# Interface edits in a minibinder against a Lautropia DUF4351 protein

The starting design was a 93-residue, four-helix minibinder modelled against a DUF4351 domain-containing protein from Lautropia.

Target sequence: MGAFTQRWLEQGRQEGIRQGVQQGILQGRESGREEGIQLGEERGRQEGIQLGAERTQRRILAKLLVSRFGPLDTVTEQRLQQASLEQMDRWTDQALTAQRLDEVFRLQ

Starting binder sequence: PSEEEKEKIKELEEKIEEAVDYIESLIEELPLSEEMLKEIDELGILLYSMKSSRLRLAIVVIILSELAKVADPETKKKIEETIEALLEFIKKQ

Binder helices 1 and 2 held the target's N-terminal helix, surrounding target Trp8 with Ile27, Ile40, Ile45 and Tyr48, while Glu24 and Asp41 supplied polar contacts. Helix 3 lay along target Ile60 and Leu64, and helix 4 reached target Arg68, Leu96 and Thr97. All structures and effects of edits were inferred by computation rather than measured. Residues belong to the binder unless assigned to the target.

## V20F/Y48F

The mutant bearing V20F/Y48F was predicted to stick to the target less well than the starting design. Phe20 in helix 1 still touched target Thr5, and Phe48 in helix 2 still met target Trp8 and Leu9. These unchanged partners did not explain the decline.

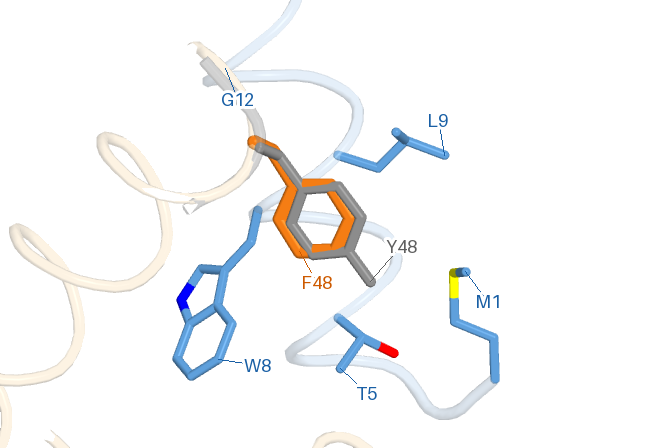
Y48F, with the old side chain in gray, the new in orange, and target residues including Trp8 and Leu9 in blue. These views use one predicted model apiece and draw its polar contacts as dashes; the description keeps to bonds found in a majority of the models.

## I45V/Y48V/S65T

Modelled binding moved upward after I45V/Y48V/S65T, and this mutant became the running best. In helix 2, the smaller Val45 retained target Trp8 and Gln11, and Val48 retained target Trp8 and Leu9. In helix 3, Thr65 rested against target Ser67, which serine had only grazed. Compact side chains may have fitted the target's N-terminal helix better, but no edit was isolated.

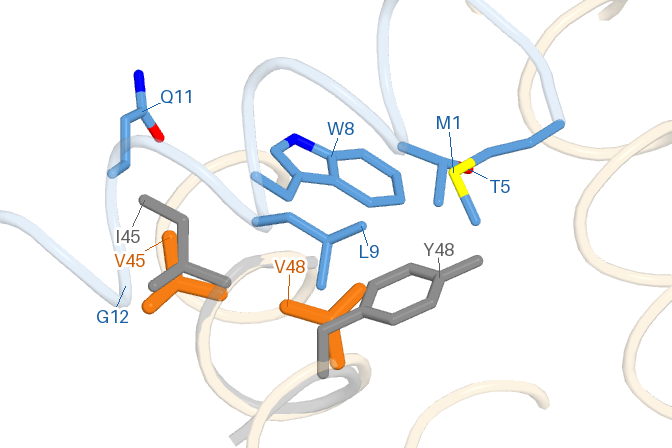
Y48V and I45V beside target Trp8, Leu9 and Gln11.

## L43Y/I62V

L43Y/I62V was a probable impairment, and a large one, in the prediction. Tyr43 in helix 2 covered target Arg59, Ile60 and Lys63, far more than leucine had. Val62 in helix 3 kept target Lys63 and Leu64 and added Ile60, but Ala58 lost target Leu64. Shortening residue 62 may have unsettled the neighbouring packing.

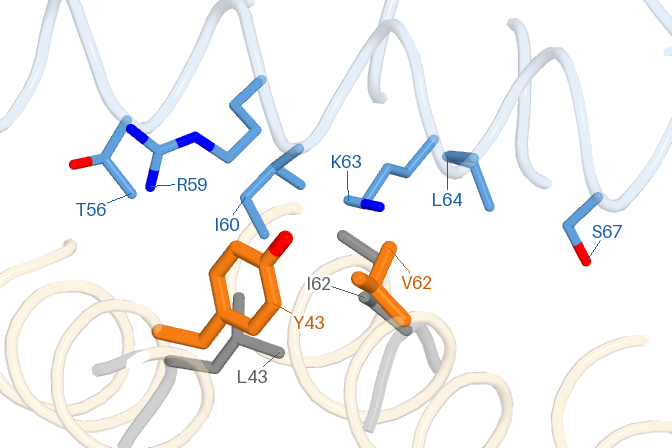
I62V and L43Y with target Arg59, Ile60, Lys63 and Leu64.

## E24P/L57I/I90L

Incorporating E24P/L57I/I90L was predicted to reduce affinity sharply. Glu24 in helix 1 had hydrogen-bonded to the backbone and side chain of target Thr5; proline, which lacks the carboxylate and tends to distort helices, scarcely reached it. Ile57 stayed on target Leu96 and Leu90 remained peripheral, making proline the likeliest cause.

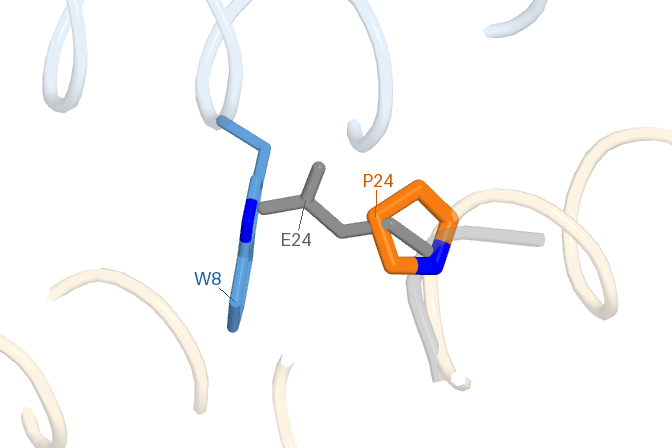
E24P near target Trp8, with the old binder laid onto the new pose.

## E24D/D41Y/T65Q

What E24D/D41Y/T65Q did to computed binding was reduce it greatly. Asp24 still bonded to target Thr5, though its backbone partner became target Gly2, and Gln65 stayed on target Ser67. Tyr41 in helix 2 gained a hydrogen bond to target Gln11 but surrendered aspartate's salt bridge to target Arg7 and hydrogen bond to target Trp8. Its ring may also have displaced Val45, which lost both partners.

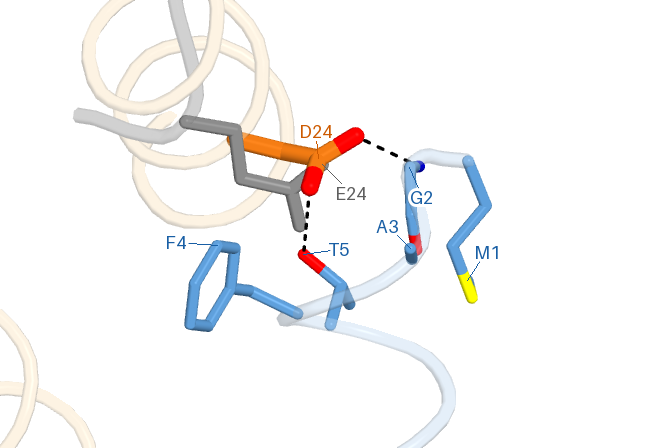
E24D beside target Met1 through Thr5.

## L46V/L55E

Against the target, L46V/L55E made for a much worse predicted binder. Val46 settled onto target Thr56 and Ile60, previously only brushed. In helix 3, Glu55 gave up leucine's contact with target Gln57 and lay near target Asp89, suggesting repulsion between the carboxylates.

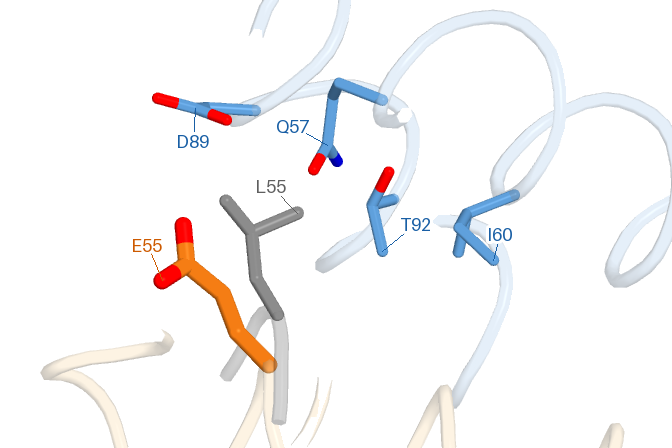
L55E among target Gln57, Ile60, Asp89 and Thr92.

## E42Q/L43P/G44E

The E42Q/L43P/G44E mutant was expected to hold the target far less well than the running best. Neutralizing Glu42 removed its salt bridge to target Arg59, none of the new residues kept a stable contact, and the binder shifted. Proline within helix 2 and added bulk near target Trp8 could both have contributed.

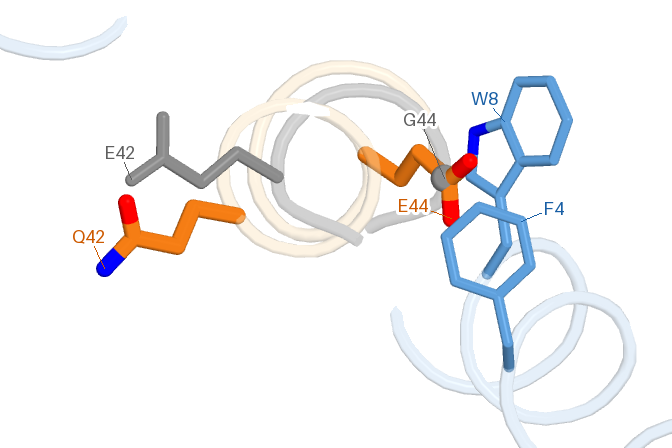
G44E and E42Q with target Phe4 and Trp8, the old binder overlaid on the new pose.

## E24D/I62T

Per the model, binding fell steeply after E24D/I62T. The shorter Asp24 bonded to the backbone of target Gly2 and Phe4 instead of to target Thr5. Thr62 kept target Lys63 but lost target Leu64, as did Ala58 and Val61. A small polar residue probably suited this hydrophobic patch poorly.

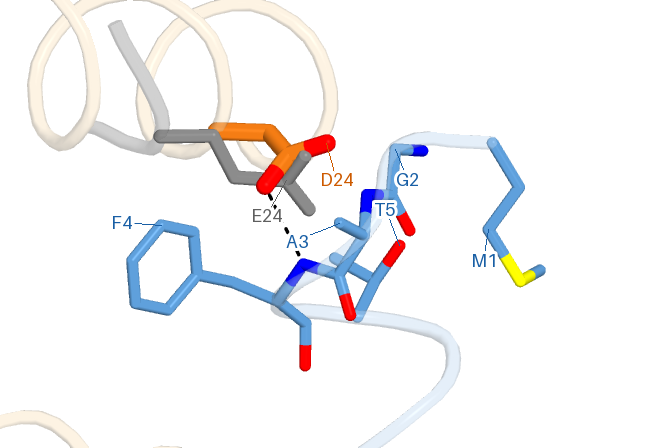
E24D with target Gly2, Phe4 and Thr5.

## V45A/L47G

V45A/L47G was modelled as a probable impairment. Ala45 no longer reached target Trp8 or Gln11, while residue 47 remained marginal. The binder moved, and Asp41 lost its hydrogen bond to target Trp8. Reduced hydrophobic surface and a flexible glycine may together have loosened helix 2.

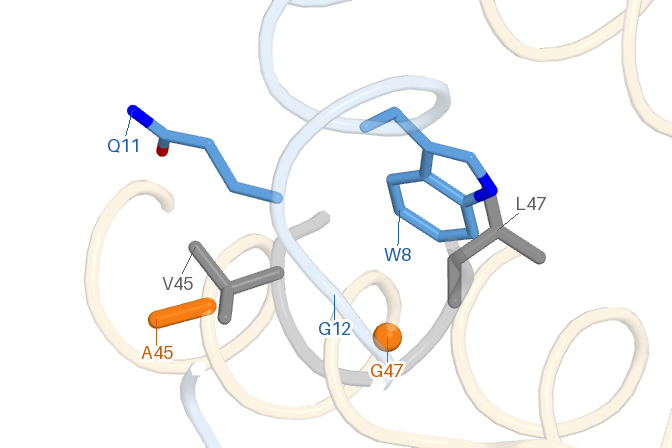
V45A and L47G near target Trp8, Gln11 and Gly12.

## I62Y/I90S

Introducing I62Y/I90S lowered predicted affinity substantially. Tyr62 added target Ser67 to isoleucine's partners, yet Ala58 and Val61 both lost target Leu64, as though the ring propped helix 3 away. Ser90 in helix 4 lost only faint contacts with target Leu96 and Thr97.

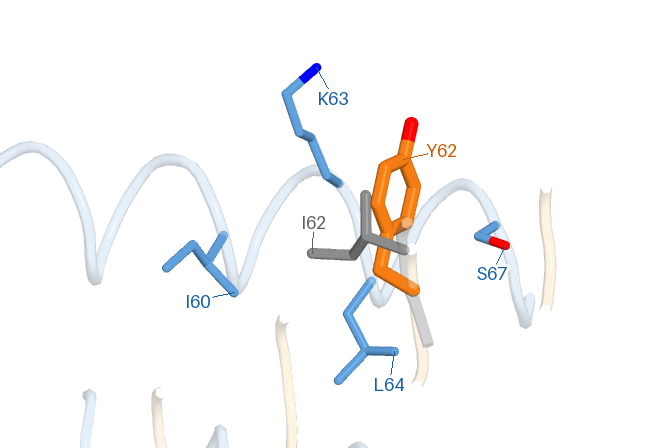
I62Y against target Ile60, Lys63, Leu64 and Ser67.

## E24T/G44Y

The effect of E24T/G44Y on modelled binding was a large reduction. Thr24 lost glutamate's hold on the target's N-terminus, and Tyr44 found no lasting partner where glycine had skirted target Trp8. The binder shifted and Asp41 lost its bonds to target Arg7 and Trp8, so two likely polar anchors disappeared together.

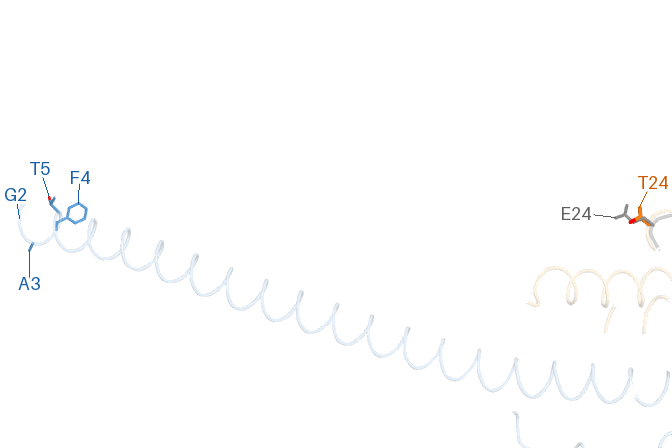
E24T beside target Gly2 through Thr5.

## G44Y/I59W

G44Y/I59W made for a far poorer binder in the prediction. Gly44 had sat close to target Trp8, and Ile59 in helix 3 against target Ile60. Two large rings may have overfilled these sites, but the mutant could not be placed reliably, leaving no new contacts to interpret.

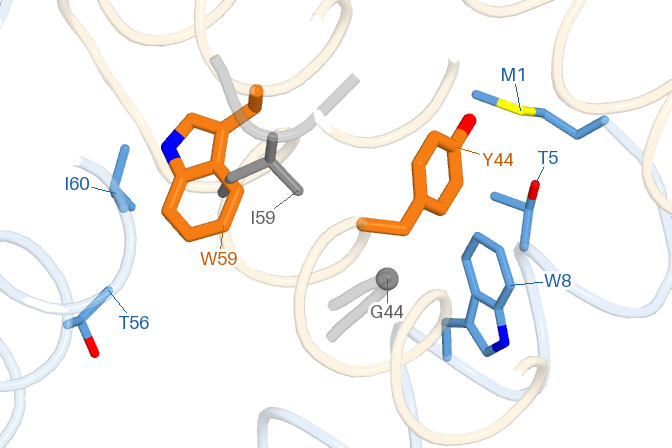
I59W and G44Y with target Trp8, Thr56 and Ile60.

## E24F/I40M/V48W

The binder bearing E24F/I40M/V48W was predicted to stick much more weakly than the running best. Phe24 lost glutamate's contacts, and in an altered pose Trp48 moved from target Trp8 and Leu9 to target Gly12 and Glu15. A new hydrogen bond from the Met40 backbone to target Trp8 apparently did not compensate.

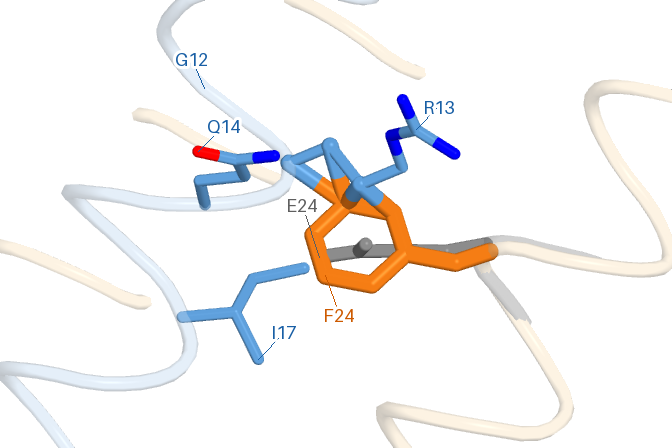
E24F with target Gly12, Arg13, Gln14 and Ile17, the old binder superimposed on the new pose.

## I27F/E39D

Computed binding moved downward after I27F/E39D. Phe27 in helix 1 touched target Phe4 and Trp8, just as isoleucine had, and residue 39 had no stable partner in either design. The contacts offered no explanation.

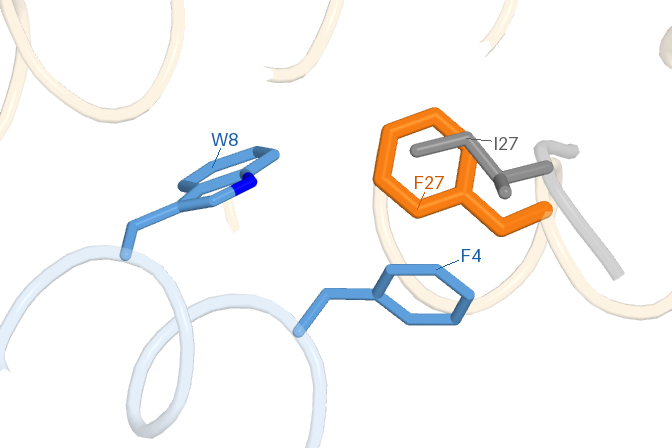
I27F beside target Phe4 and Trp8.

## G44A/I90M

G44A/I90M emerged from the prediction as a probable impairment. Ala44 and Met90 turned glancing contacts into packing on target Trp8 and Leu96, respectively. However, the binder shifted, Asp41 lost target Arg7, and Val45 lost target Trp8. Even a methyl group at position 44 may have been too much.

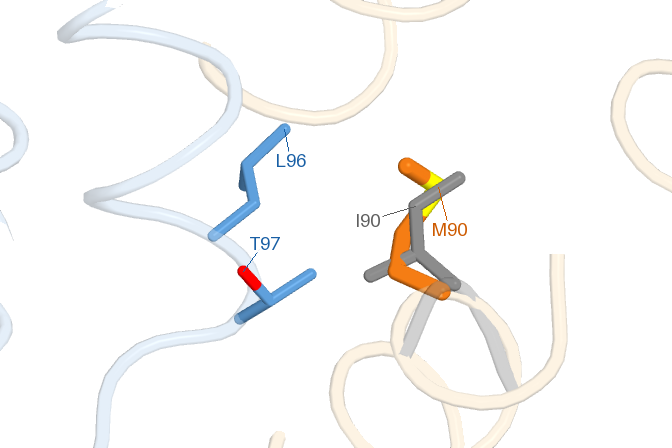
I90M near target Leu96 and Thr97, with the old binder laid onto the new pose.

## E24T/I62F

Incorporating E24T/I62F was expected to cut affinity severely. The edits removed the carboxylate that bonded to target Thr5 and enlarged the side chain facing target Lys63 and Leu64. No dependable binding arrangement emerged, so contacts could not show which mattered more.

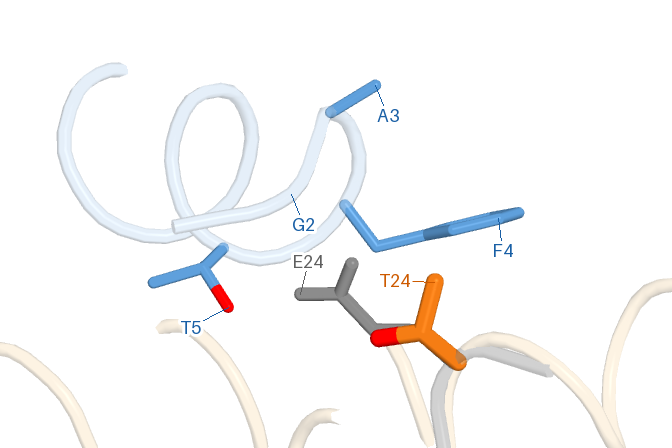
E24T with target Gly2 through Thr5, the mutant laid onto the earlier design's pose.

## I40A/D41S

What I40A/D41S did to predicted binding was weaken it greatly. Ile40 had only brushed target Trp8, whereas Asp41 had bonded to both target Arg7 and Trp8. Neither replacement held a contact, the binder moved, and Glu24 lost its bonds to target Thr5. The missing aspartate seemed the likelier cause.

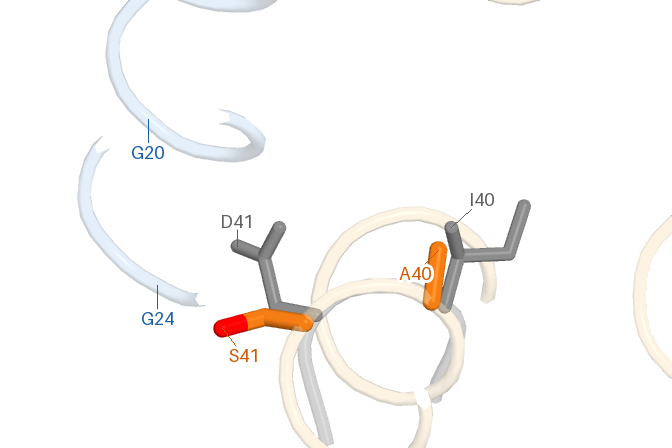
D41S and I40A with target Gly20 and Gly24, the old binder overlaid on the new pose.

## L43W/R54K

Against the target, L43W/R54K made for a better predicted binder, which became the running best. Trp43 spread across target Arg59, Ile60 and Lys63, where leucine had only grazed the last. In helix 3, Lys54 engaged target Asp93 and Leu96, which arginine had hardly reached, forming a salt bridge with the former. Glu66 also paired with target Lys63. Either the broader packing or the charge pairing could have accounted for the gain.

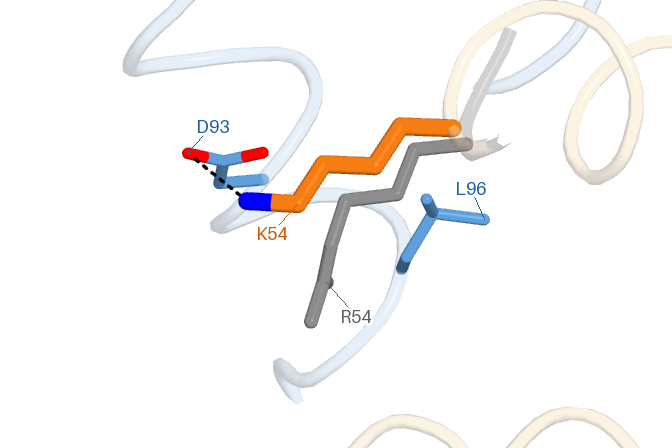
R54K beside target Asp93 and Leu96.

## I23L/L55K

The I23L/L55K mutant was predicted to stick about as well as the running best and was not carried forward. Leu23 in helix 1 made fuller contact with target Trp8. Lys55 kept target Gln57, added a hydrogen bond to it, and formed a salt bridge with target Asp89. These gains were perhaps offset as Glu24 lost its bond to the target Thr5 backbone and Lys54 its packing against target Asp93.

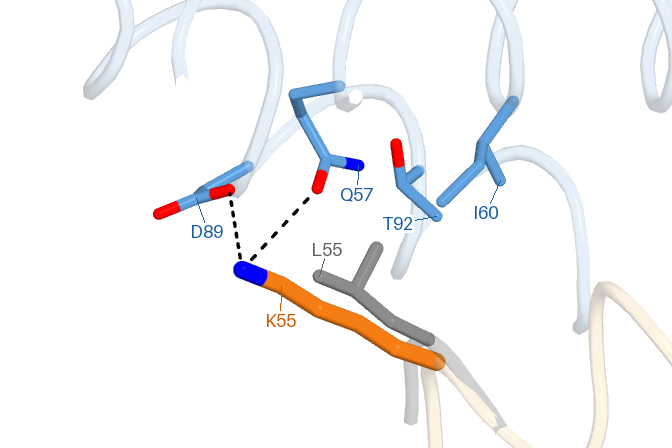
L55K among target Gln57, Ile60, Asp89 and Thr92.

## L43W/I45V/Y48V/R54K/S65T

The overall best design carried L43W/I45V/Y48V/R54K/S65T. It was predicted to bind far better than the starting design, with a confidently modelled interface.

Final binder sequence: PSEEEKEKIKELEEKIEEAVDYIESLIEELPLSEEMLKEIDEWGVLLVSMKSSKLRLAIVVIILTELAKVADPETKKKIEETIEALLEFIKKQ

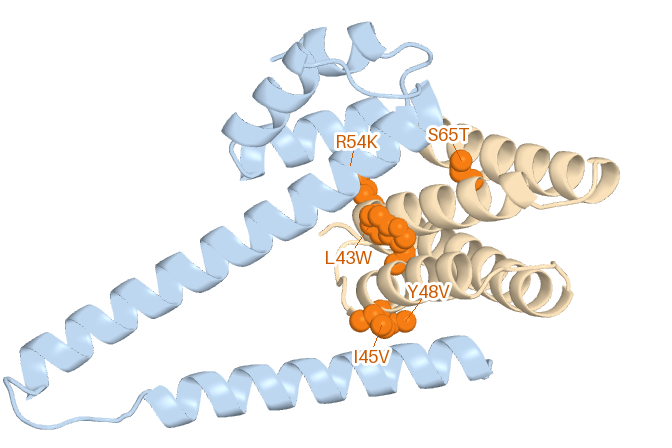
The final complex, with the target pale blue, the binder pale orange, and side chains that differ from the start as orange spheres.

Because edits always came in groups, preferences at single positions remained inferences. Along the target's N-terminal helix, the predictions favored two carboxylates: Glu24, accepting hydrogen bonds at the start of that helix, and Asp41, engaging target Arg7 and Trp8. Around target Trp8 they favored aliphatic packing from Ile27, Val45 and Val48, with Gly44 leaving room.

Around target Ile60 and Leu64, they favored close hydrophobic packing from Ala58, Ile59, Val61 and Ile62, bordered by a broad ring at 43 and threonine at 65. Leu57 and Leu87 covered target Leu96. Complementary charges lined the edges, with glutamates facing target Arg59 and Lys63, and Lys54 facing target Asp93.

The predictions disfavored every mutant that replaced Glu24, even with aspartate, or replaced Asp41, gave position 44 a side chain, or made Ile62 smaller, polar or aromatic. They also went against mutants that put proline into helix 1 or 2, trimmed helix 2's hydrophobic residues to alanine or glycine, or placed an acid at position 55 near target Asp89, where lysine was tolerated.